# Reading a nanobody interface on an NTR domain

The binder in this guide covers a patch of exposed β-strand on its target. The middle of the patch is oily, and its edges carry polar and charged side chains. The target is an NTR domain-containing protein from Adineta steineri, and the binder is a nanobody, a single antibody domain that reaches out with three loops, CDR1 to CDR3. Every structure and every outcome below is computed in silico; none has been measured.

Target sequence: MMYSLLLFTVLIGSTISCKCAMHPALNEDFQKTHTIFMGSVVSKSQSPTLIDAVEYTMKVEEAYKGTSVGAILIVRARVNGASCGIGDISVGDHWQMWLSEDGTTNSCTRSTSDINENRAELQQLANQ

Starting nanobody sequence: EVQLVESGGGLVQAGGSLRLSCVASGIGARIYSAAWYRQPPGNERDWVATINGANPYYADSVKGRFTVSRDNAKNTLYLQMNSLEPEDTATYYCWDFSAAIWGQGTLVTVSS

Here is the predicted structure of the unmutated complex.
């Protein structure tokens, strides 16, 4: 009984952290990513198709790749860090999003609440 | 495999109306969060409208003239286009956010 609880605790501990590869260089990552923008969260709801995930309705405020300013996109991401989630984002928050073609993102991407990260370089890459 | 098929495009005079349909088919096909885009001749694809559940959103250029809706029973997305202008001339595409797929497009031509 006691040994089973200890094994359970160790297994839980070994699955807590998300493991990510290092990001490619910014230019390479830009070329490989489908959609990149900075925007605000207009609304959110539990994802009907992805378990432990939130669907964020987002308005594009700055478009870098694969979208245009003013567009409304659906972004899907998990919440839990152990699942490489990006946390629970609030309505009104601004994020820089790096999305796969299916509109998903995670903590292993360059998606960030620091909307100024690489912003000048992203604007330059978007104008090529 | 989920497939989207747009229909309802055609030639219309300025001031006229059209209703576009986008029918989803295939195993598991459900339209819940979807969008209309349009591609004018010689230009990139532009966002027109998004619907998420019952909540519609519109590009500024079409607000008050276009209405997006969906019919769950028919698994169909609609775009009602009123007060059409020559600048609305484009191929219109539907996009399903869940399946991450495009339809084939339907051409709308608005003559002056």
């Amino acid at each position: 009984m006691m040994y089973s609880l200890l094994l359970f605790t160790v297994l839980i501990g070994s699955t807590i952290s998300c493991k990510c590869a290092m990001h490619p260089a910014l230019n390479e990552d830009f070329q490989k990513t489908h959609t990149i923008f900075m925007g605000s969260v207009v609304s959110k709801s539990q994802s009907p198709t992805l378990i432990d995930a939130v669907e964020y309705t987002m308005k594009v405020e700055e478009a870098y790749k694969g979208t245009s300013v003013g567009a409304i996109l659906i972004v899907r991401a998990r919440v839990n860090g152990a699942s490489c989630g990006i946390g629970d984002i609030s309505v009104g928050d601004h994020w820089q999003m790096w999305l796969s073609e299916d509109g998903t993102t995670n903590s292993c991407t360059r998606s960030t609440s620091d909307i100024n990260e690489n912003r000048a370089e992203l604007q330059q890459l978007a104008n090529q | 495999e989920v497939q989207l098929v747009e229909s309802g495009g055609g030639l219309v005079q300025a001031g006229g109306s059209l209703r576009l349909s986008c029918v989803a088919s295939g195993i598991g096909a459900r339209i819940y969060s979807a969008a209309w885009y349009r591609q004018p001749p010689g230009n990139e694809r532009d966002w027109v409208a998004t619907i998420n559940g019952a909540n519609p959103y519109y590009a500024d250029s079409v607000k008050g003239r276009f209405t997006v809706s969906r019919d769950n029973a028919k698994n169909t997305l609609y775009l009602q286009m009123n007060s059409l202008e020559p600048e609305d001339t484009a191929t219109y595409y539907c996009w399903d956010f869940s399946a991450a797929i495009w339809g084939q497009g339907t051409l709308v031509t608005v003559s002056s």

Residues are numbered sequentially along each chain. On the target, Ile72, Leu73 and Ile74 form the oily center. Thr57 and Glu55 lie nearby, Arg76 sits further along the strand, and Asp102 is in a loop at the edge.

In the starting design, the binder's framework Trp47 covers the target's Gly70, Ala71 and Ile72. From CDR2, Thr50 hydrogen-bonds through its side chain to the backbone of Ile72, Asn52 hydrogen-bonds to Thr57 and rests on Ile74, and Tyr57 lies over Thr57 and Ile72. From CDR3, Phe97 covers Leu73 and Ile74 while its backbone hydrogen-bonds to Arg76, and Ala100 sits against Asp102.

Each round edits the running best, which at first is this starting design. Try to answer before reading on.

## Round 1

True or false: relative to the running best, Tyr57→Glu with Ser98→Tyr would favor binding to the target.

Prediction: False; the pair would strongly disfavor binding, and the running best stays. In CDR2, the binder's Tyr57 lies over the target's Thr57 and Ile72. In CDR3, its Ser98 only grazes Thr49 and Arg76. The model finds no reliable placement for either replacement. A likely factor is that Glu brings a negative charge to a spot beside oily Ile72.

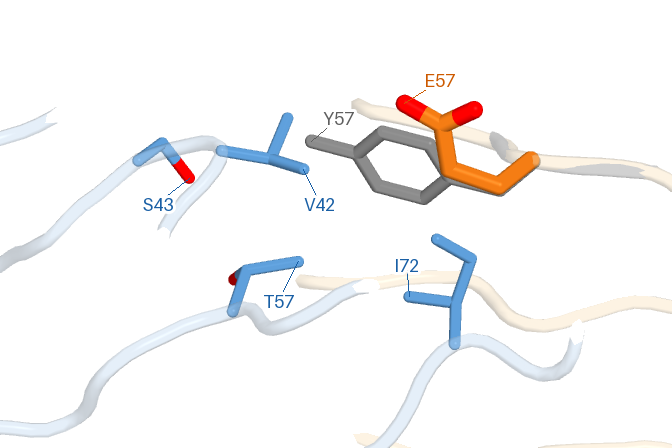
Tyr57→Glu laid onto the earlier design's pose, with the old side chain gray, the new one orange and the target's Val42, Ser43, Thr57 and Ile72 blue. Only one of the repeated predictions is pictured each time, with dashes for its possible hydrogen bonds; only those that persist from model to model count as bonds in the text.

## Round 2

Up, down, or flat: binding after Ser33→Tyr and Thr50→Leu?

Prediction: Down, and by a wide margin; the running best is kept. The binder's Ser33, in CDR1, lightly meets the target's Glu55 and Ile74. Its Thr50, in CDR2, touches Ile72 and hydrogen-bonds to that residue's backbone. The new side chains have no dependable modelled contacts. Leu cannot make a side-chain hydrogen bond, which may be part of the loss.

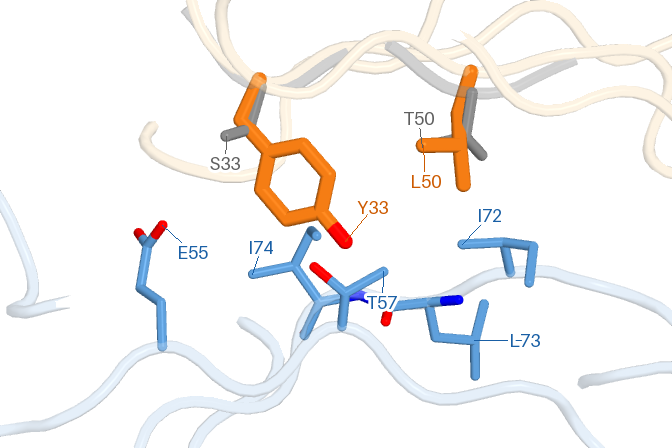
Ser33→Tyr and Thr50→Leu laid onto the earlier design's pose, near the target's Glu55, Thr57, Ile72, Leu73 and Ile74.

## Round 3

Would Ser33→Tyr together with Phe97→Glu tighten or loosen the grip on the target?

Prediction: Loosen it, severely, so the running best does not change. Ser33 of the binder has only slight contact with the target's Glu55 and Ile74, whereas Phe97, in CDR3, covers Leu73 and Ile74 and hydrogen-bonds to Arg76 through its backbone. Neither new residue can be placed with confidence. Putting a charged Glu where an aromatic ring met oily residues probably hurts.

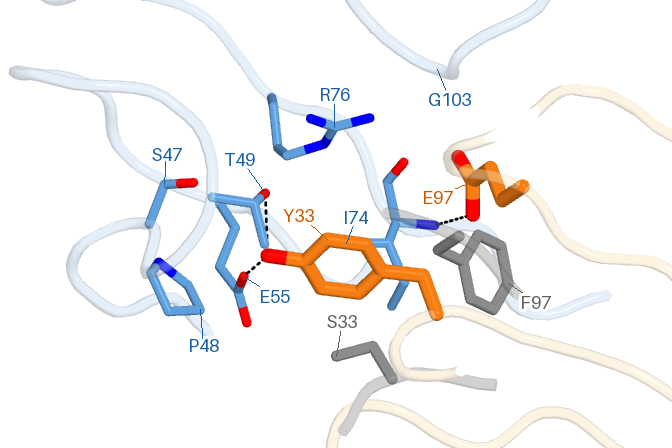
Phe97→Glu and Ser33→Tyr, with the target's Ser47, Pro48, Thr49, Glu55, Ile74, Arg76 and Gly103.

## Round 4

Relative to the running best, is the Tyr57→Phe, Ala100→Tyr variant a tighter or a looser binder of the target?

Prediction: Looser, by a large step; the earlier design carries on. The binder's Tyr57 covers the target's Thr57 and Ile72, and its small Ala100, in CDR3, sits against Asp102. The model offers no trustworthy contacts for the new pair. Phe keeps an aromatic ring at 57, so the added bulk at 100 is a reasonable suspect, though this round cannot separate the two.

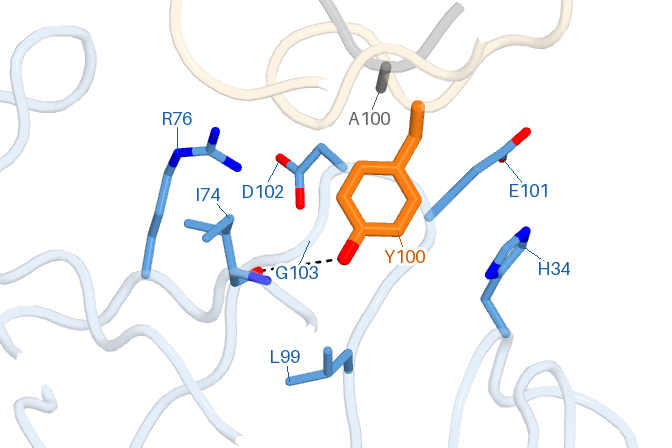
Ala100→Tyr, with the target's His34, Ile74, Arg76, Leu99, Glu101, Asp102 and Gly103.

## Round 5

Is the Thr50→Trp, Tyr57→Leu variant a stronger or weaker binder than the running best?

Prediction: Weaker, by far, and the running best holds. Both positions are in CDR2 and both meet the target's Ile72: Thr50 adds a hydrogen bond to its backbone, and Tyr57 also reaches Thr57. How Trp50 and Leu57 would sit is left unresolved. Trp is much larger than Thr, so it may not fit the space that Thr50 fills.

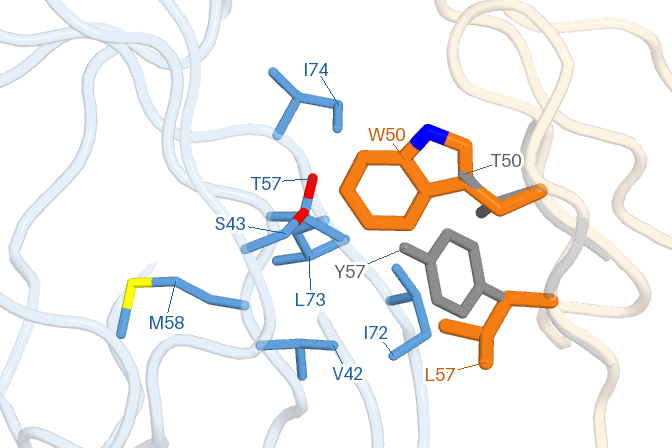
Tyr57→Leu and Thr50→Trp laid onto the earlier design's pose, with the target's Val42, Ser43, Thr57, Met58, Ile72, Leu73 and Ile74.

## Round 6

Would Tyr57→Gly and Phe97→Arg disrupt binding to the target?

Prediction: Yes, binding is badly disrupted, and the edits are dropped. The binder starts with two aromatic side chains here, Tyr57 over the target's Thr57 and Ile72, and Phe97 over Leu73 and Ile74. No clear arrangement emerges for the replacements. Gly has no side chain to cover anything and Arg is charged, so the oily strand probably loses much of its cover.

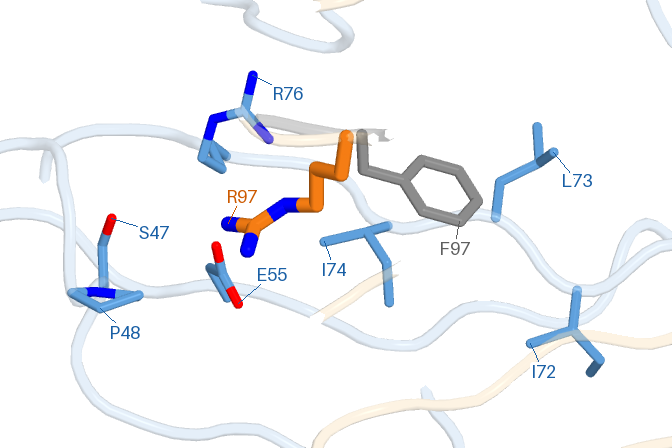
Phe97→Arg laid onto the earlier design's pose, with the target's Ser47, Pro48, Glu55, Ile72, Leu73, Ile74 and Arg76.

## Round 7

True or false: relative to the running best, Phe97→Ile plus Ala100→Ile would favor binding to the target.

Prediction: False; it would disfavor binding heavily, and the running best remains. The binder's Phe97 lies on the target's Leu73 and Ile74, while Ala100 meets Asp102. The modelled position of both Ile residues is too uncertain to read. Ile is as oily as the strand it would face, so greasiness alone does not seem to be enough; it lacks Phe's flat ring.

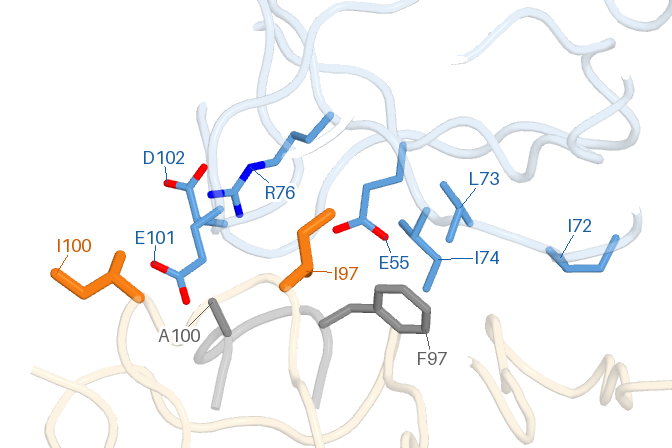
Phe97→Ile and Ala100→Ile, with the target's Glu55, Ile72, Leu73, Ile74, Arg76, Glu101 and Asp102.

## Round 8

Up, down, or flat: binding after Phe97→Tyr and Ser98→Trp?

Prediction: Down, steeply; nothing is carried forward. These CDR3 neighbors do different jobs in the binder: Phe97 covers the target's Leu73 and Ile74, while Ser98 just reaches Thr49 and Arg76. The new contacts cannot be read reliably. Tyr still has a ring, so the large Trp beside it, in place of a tiny Ser, may be what costs most.

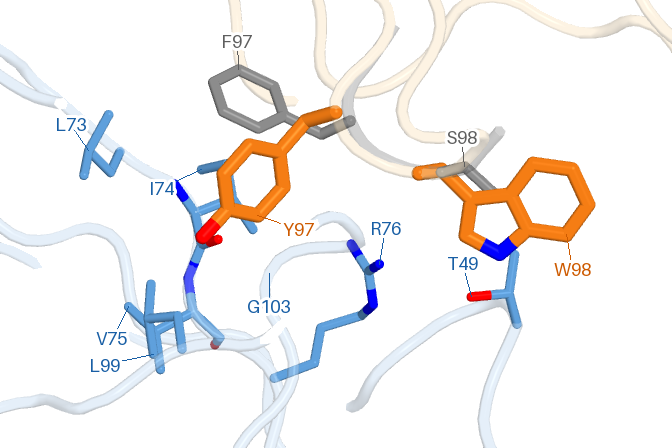
Phe97→Tyr and Ser98→Trp laid onto the earlier design's pose, with the target's Thr49, Leu73, Ile74, Val75, Arg76, Leu99 and Gly103.

## Round 9

Would Thr50→Asn with Tyr57→Ser tighten or loosen the grip on the target?

Prediction: Loosen it, by a large amount, leaving the running best in place. In the binder's CDR2, Thr50 hydrogen-bonds to the backbone of the target's Ile72, and Tyr57 covers Ile72 and Thr57. The variant's own contacts stay undefined. Asn can still hydrogen-bond in principle, so the loss of the aromatic ring at 57 is the plainer explanation.

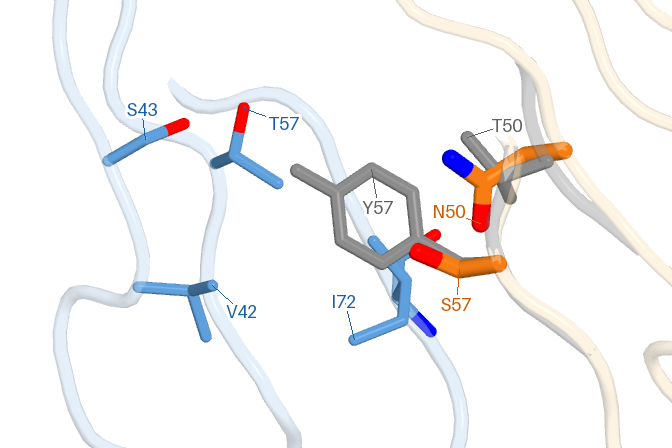
Tyr57→Ser and Thr50→Asn laid onto the earlier design's pose, with the target's Val42, Ser43, Thr57 and Ile72.

## Round 10

Relative to the running best, is the Asn52→Lys, Ala100→Arg variant a tighter or a looser binder of the target?

Prediction: Looser, and markedly so; the running best is unchanged. The binder's Asn52, in CDR2, hydrogen-bonds to the target's Thr57 and rests on Ile74, while Ala100 meets Asp102. The model does not commit to a position for Lys or Arg. Arg's charge is opposite to Asp102's, yet no benefit shows. Lys beside oily Ile74 is one plausible cost.

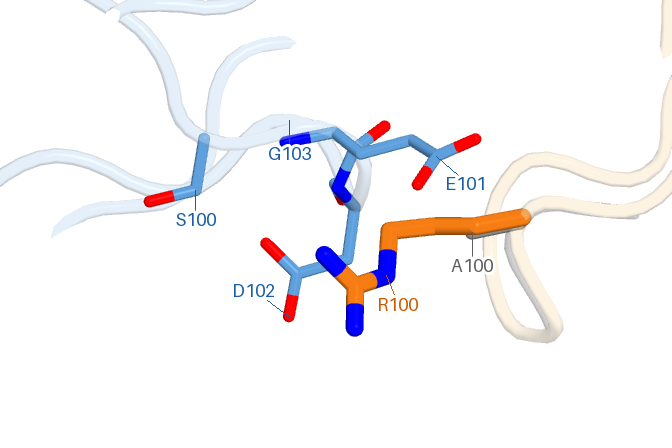
Ala100→Arg laid onto the earlier design's pose, with the target's Ser100, Glu101, Asp102 and Gly103.

## Round 11

Is the Ser33→Thr, Tyr57→Ile variant a stronger or weaker binder than the running best?

Prediction: Weaker, again by a wide gap, so the running best continues. Ser33 of the binder makes only faint contact with the target's Glu55 and Ile74, while Tyr57 covers Thr57 and Ile72. No firm picture of the new contacts is available. Ser to Thr is a small change, so losing the ring at 57 looks like the larger disturbance.

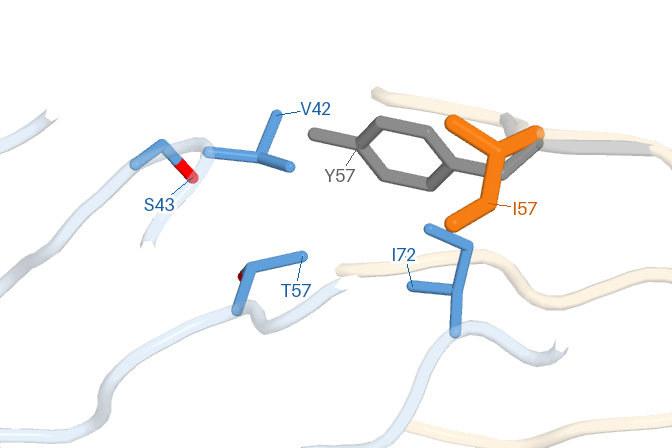
Tyr57→Ile laid onto the earlier design's pose, with the target's Val42, Ser43, Thr57 and Ile72.

## Round 12

Would Asn52→Val and Ser98→Asp disrupt binding to the target?

Prediction: No, the pair greatly enhances binding and becomes the running best. The binder's Val52 gives up Asn's hydrogen bond to the target's Thr57 but still rests on Ile74. Asp98 replaces a lightly touching Ser and comes near Glu55, which has the same negative charge. The likelier source of the gain is therefore oily Val against oily Ile74, although the edits were made together.

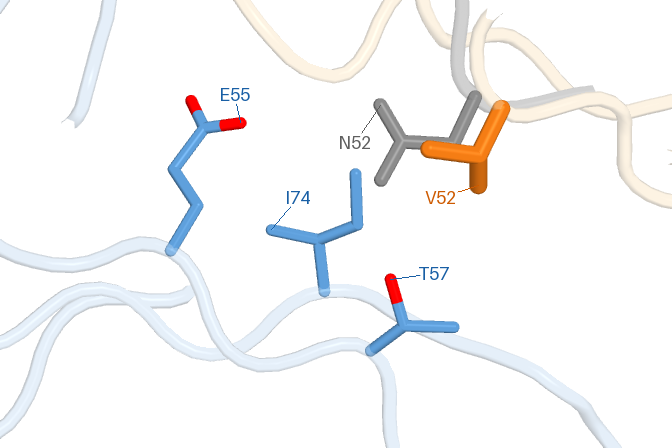
Asn52→Val, with the target's Glu55, Thr57 and Ile74.

## Round 13

True or false: relative to the running best, which now carries Val52 and Asp98, Arg30→Gly with Ala54→Asp would favor binding to the target.

Prediction: False; binding would be about unaffected, and the running best is retained. The binder's Arg30, in CDR1, only skims the target's Pro48, and Gly30 loses even that. Residue 54, in CDR2, has no lasting contact with the target as Ala or as Asp. Positions that do so little at the interface probably have little to lose.

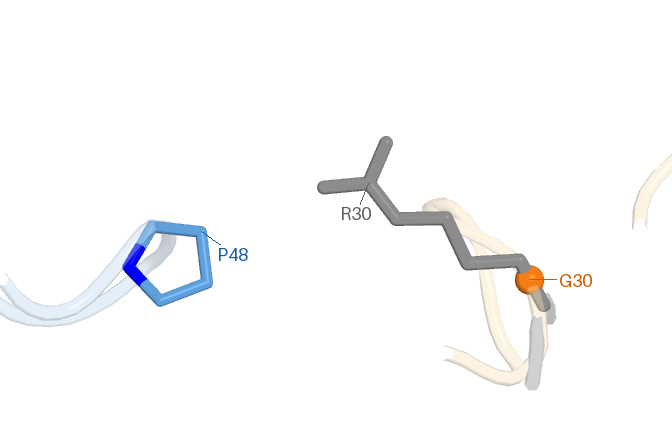
Arg30→Gly, with the target's Pro48.

## Round 14

Up, down, or flat: binding after Tyr57→Trp and Asp98→Ser?

Prediction: Up, clearly, and this variant is the new running best. The binder's Trp57 covers the same target residues as Tyr did, Thr57 and Ile72, with a larger aromatic surface. Ser98 returns to light contact with Pro48, Glu55 and Arg76, which removes the negative charge that Asp held near Glu55. Either change could help, and the round does not say which matters more.

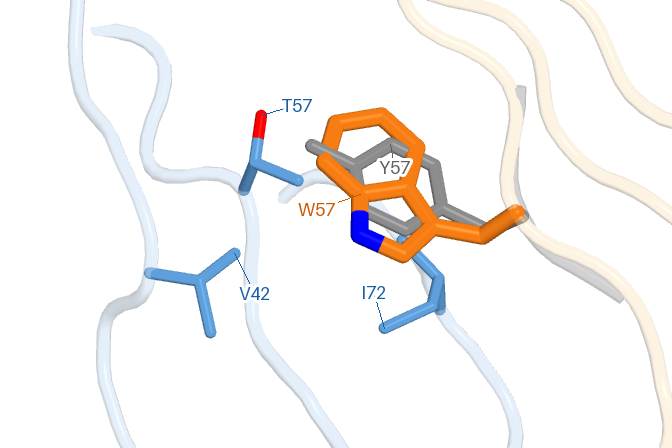
Tyr57→Trp, with the target's Val42, Thr57 and Ile72.

## Round 15

Would Phe97→Met and Ser98→Arg tighten or loosen the grip on the target?

Prediction: Loosen it, drastically, so the running best stands. This time the new contacts are visible. The binder's Met97 still covers the target's Leu73 and Ile74, but the backbone hydrogen bond to Arg76 is gone. Arg98 gains a salt bridge with Glu55 and touches Pro48, and the binder's Ser33 and Val52 now press on Ile74. These gains evidently do not compensate, perhaps because Arg98 also sits near the like-charged Arg76.

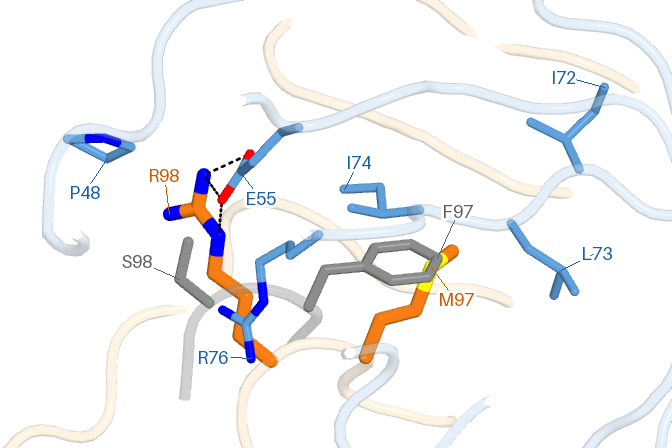
Phe97→Met and Ser98→Arg, with the target's Pro48, Glu55, Ile72, Leu73, Ile74 and Arg76.

## Round 16

Relative to the running best, is the Ser98→Ala, Ala100→Arg variant a tighter or a looser binder of the target?

Prediction: Looser, with a large drop; the edits are not kept. The binder's Ser98 touches the target's Pro48, Glu55 and Arg76 only lightly, and Ala100 sits against Asp102. The model gives no usable view of the replacements, so the contacts do not explain the fall. Ser to Ala is a modest change, which makes the long Arg at 100 the likelier problem.

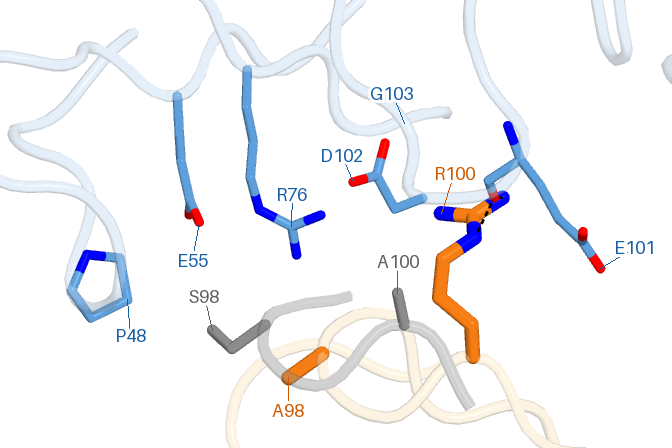
Ala100→Arg and Ser98→Ala, with the target's Pro48, Glu55, Arg76, Glu101, Asp102 and Gly103.

## Round 17

Is the Ser33→Pro, Thr50→Glu variant a stronger or weaker binder than the running best?

Prediction: Weaker, far weaker, and the running best survives. The binder's Ser33 now has only a passing contact with the target's Ile74, while Thr50 still touches Ile72 and hydrogen-bonds to its backbone. Where Pro33 and Glu50 would settle is unclear. A negative charge facing oily Ile72 is a probable burden.

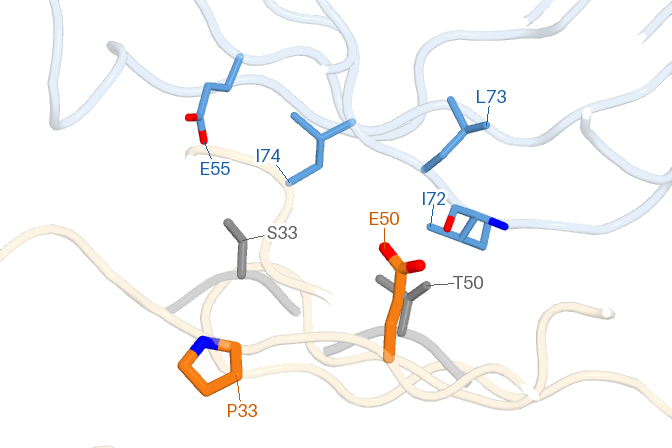
Thr50→Glu and Ser33→Pro laid onto the earlier design's pose, with the target's Glu55, Ile72, Leu73 and Ile74.

## Round 18

Would Val52→Pro and Phe97→Gln disrupt binding to the target?

Prediction: Yes, binding is disrupted, plainly though not as badly as in the steepest falls, and the running best is kept. The binder's Pro52 rests on the target's Ile74. Gln97 touches Ile74 and Gly103 and hydrogen-bonds to the backbone of Ile74, but Phe's cover of Leu73 and its backbone bond to Arg76 are lost. Elsewhere, the binder's Tyr32 meets Thr49, Trp57 reaches Val42 and Trp95 covers Leu73. Polar Gln is probably a poor stand-in for an aromatic ring here.

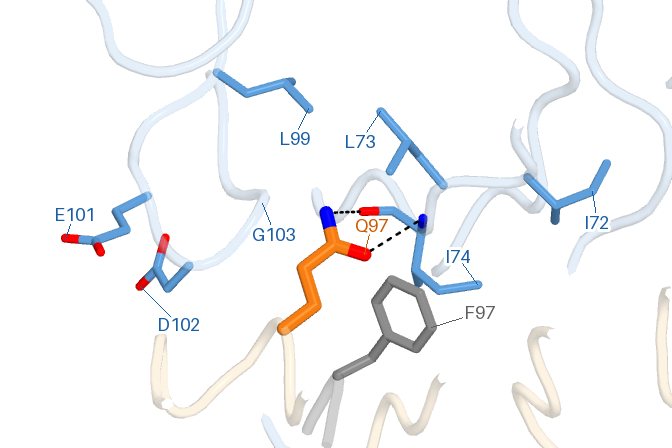
Phe97→Gln, with the target's Ile72, Leu73, Leu99, Ile74, Glu101, Asp102 and Gly103.

## Round 19

True or false: relative to the running best, Phe97→Gly with Ser98→Thr would favor binding to the target.

Prediction: False; it would disfavor binding, by a clear but not extreme margin, and the running best is unchanged. The binder's Gly97 keeps the backbone hydrogen bond to the target's Arg76 but no longer covers Leu73 and Ile74. Thr98 touches Pro48 and Thr49 and hydrogen-bonds to Glu55. Ser33 also bonds to Glu55 and, with Thr50, contacts Ile74. The missing ring at 97 likely outweighs these additions.

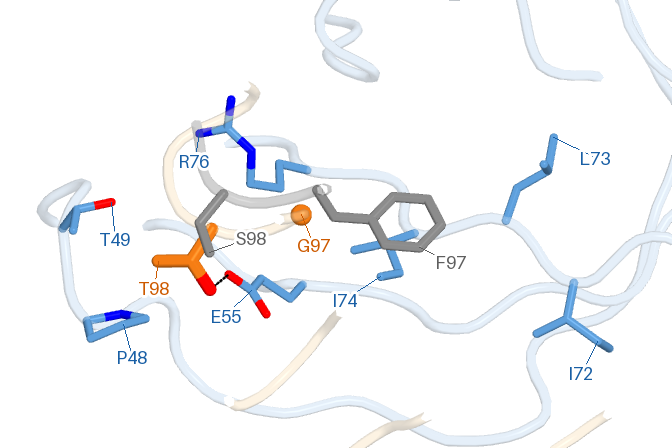
Phe97→Gly and Ser98→Thr, with the target's Pro48, Thr49, Glu55, Ile72, Leu73, Ile74 and Arg76.

## The best design

The overall best is the variant from Round 14. It differs from the starting design by Asn52→Val and Tyr57→Trp, with Ser98 back in its original form, and it is predicted to bind far better than the start.

Final nanobody sequence: EVQLVESGGGLVQAGGSLRLSCVASGIGARIYSAAWYRQPPGNERDWVATIVGANPWYADSVKGRFTVSRDNAKNTLYLQMNSLEPEDTATYYCWDFSAAIWGQGTLVTVSS

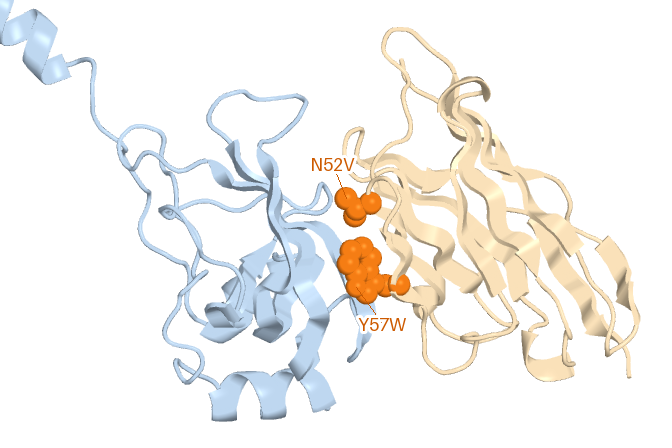
The whole final complex, with the target pale blue, the binder pale orange and the side chains that differ from the start shown as orange spheres.

## What this target wants from a binder

The predictions favor a binder that lays oily and aromatic side chains along the target's Ile72, Leu73 and Ile74. Nearly every edit was tested in a pair, so these lessons describe tendencies.

Position 97 favors Phe. All seven replacements, whether charged, polar, oily or aromatic, came in losing pairs. Position 57 favors a broad aromatic: Trp appears in the best design, while Glu, Gly, Ser, Leu and Ile all fell far behind. Phe did too, but alongside a bulky residue at 100.

Position 52 favors compact, oily Val near Ile74; Lys and Pro both appeared in losing pairs. Position 50 favors Thr, which touches Ile72 and hydrogen-bonds to its backbone; Leu, Trp, Asn and Glu all lost. Trp47 was never varied, but its cover of Gly70, Ala71 and Ile72 is a reason to leave it alone.

At the edges, small residues look safest. Ala100 beside Asp102 was never replaced successfully, even by an oppositely charged Arg. Ser98 is a sensible default: Asp was tolerated in one winning pair, but the next gain came with its removal. Ser33 also has no successful replacement. Positions 30 and 54 seem to matter little.

What to avoid is charge against the oily strand, bulk at position 100, and trading Phe97 for new polar contacts at the rim.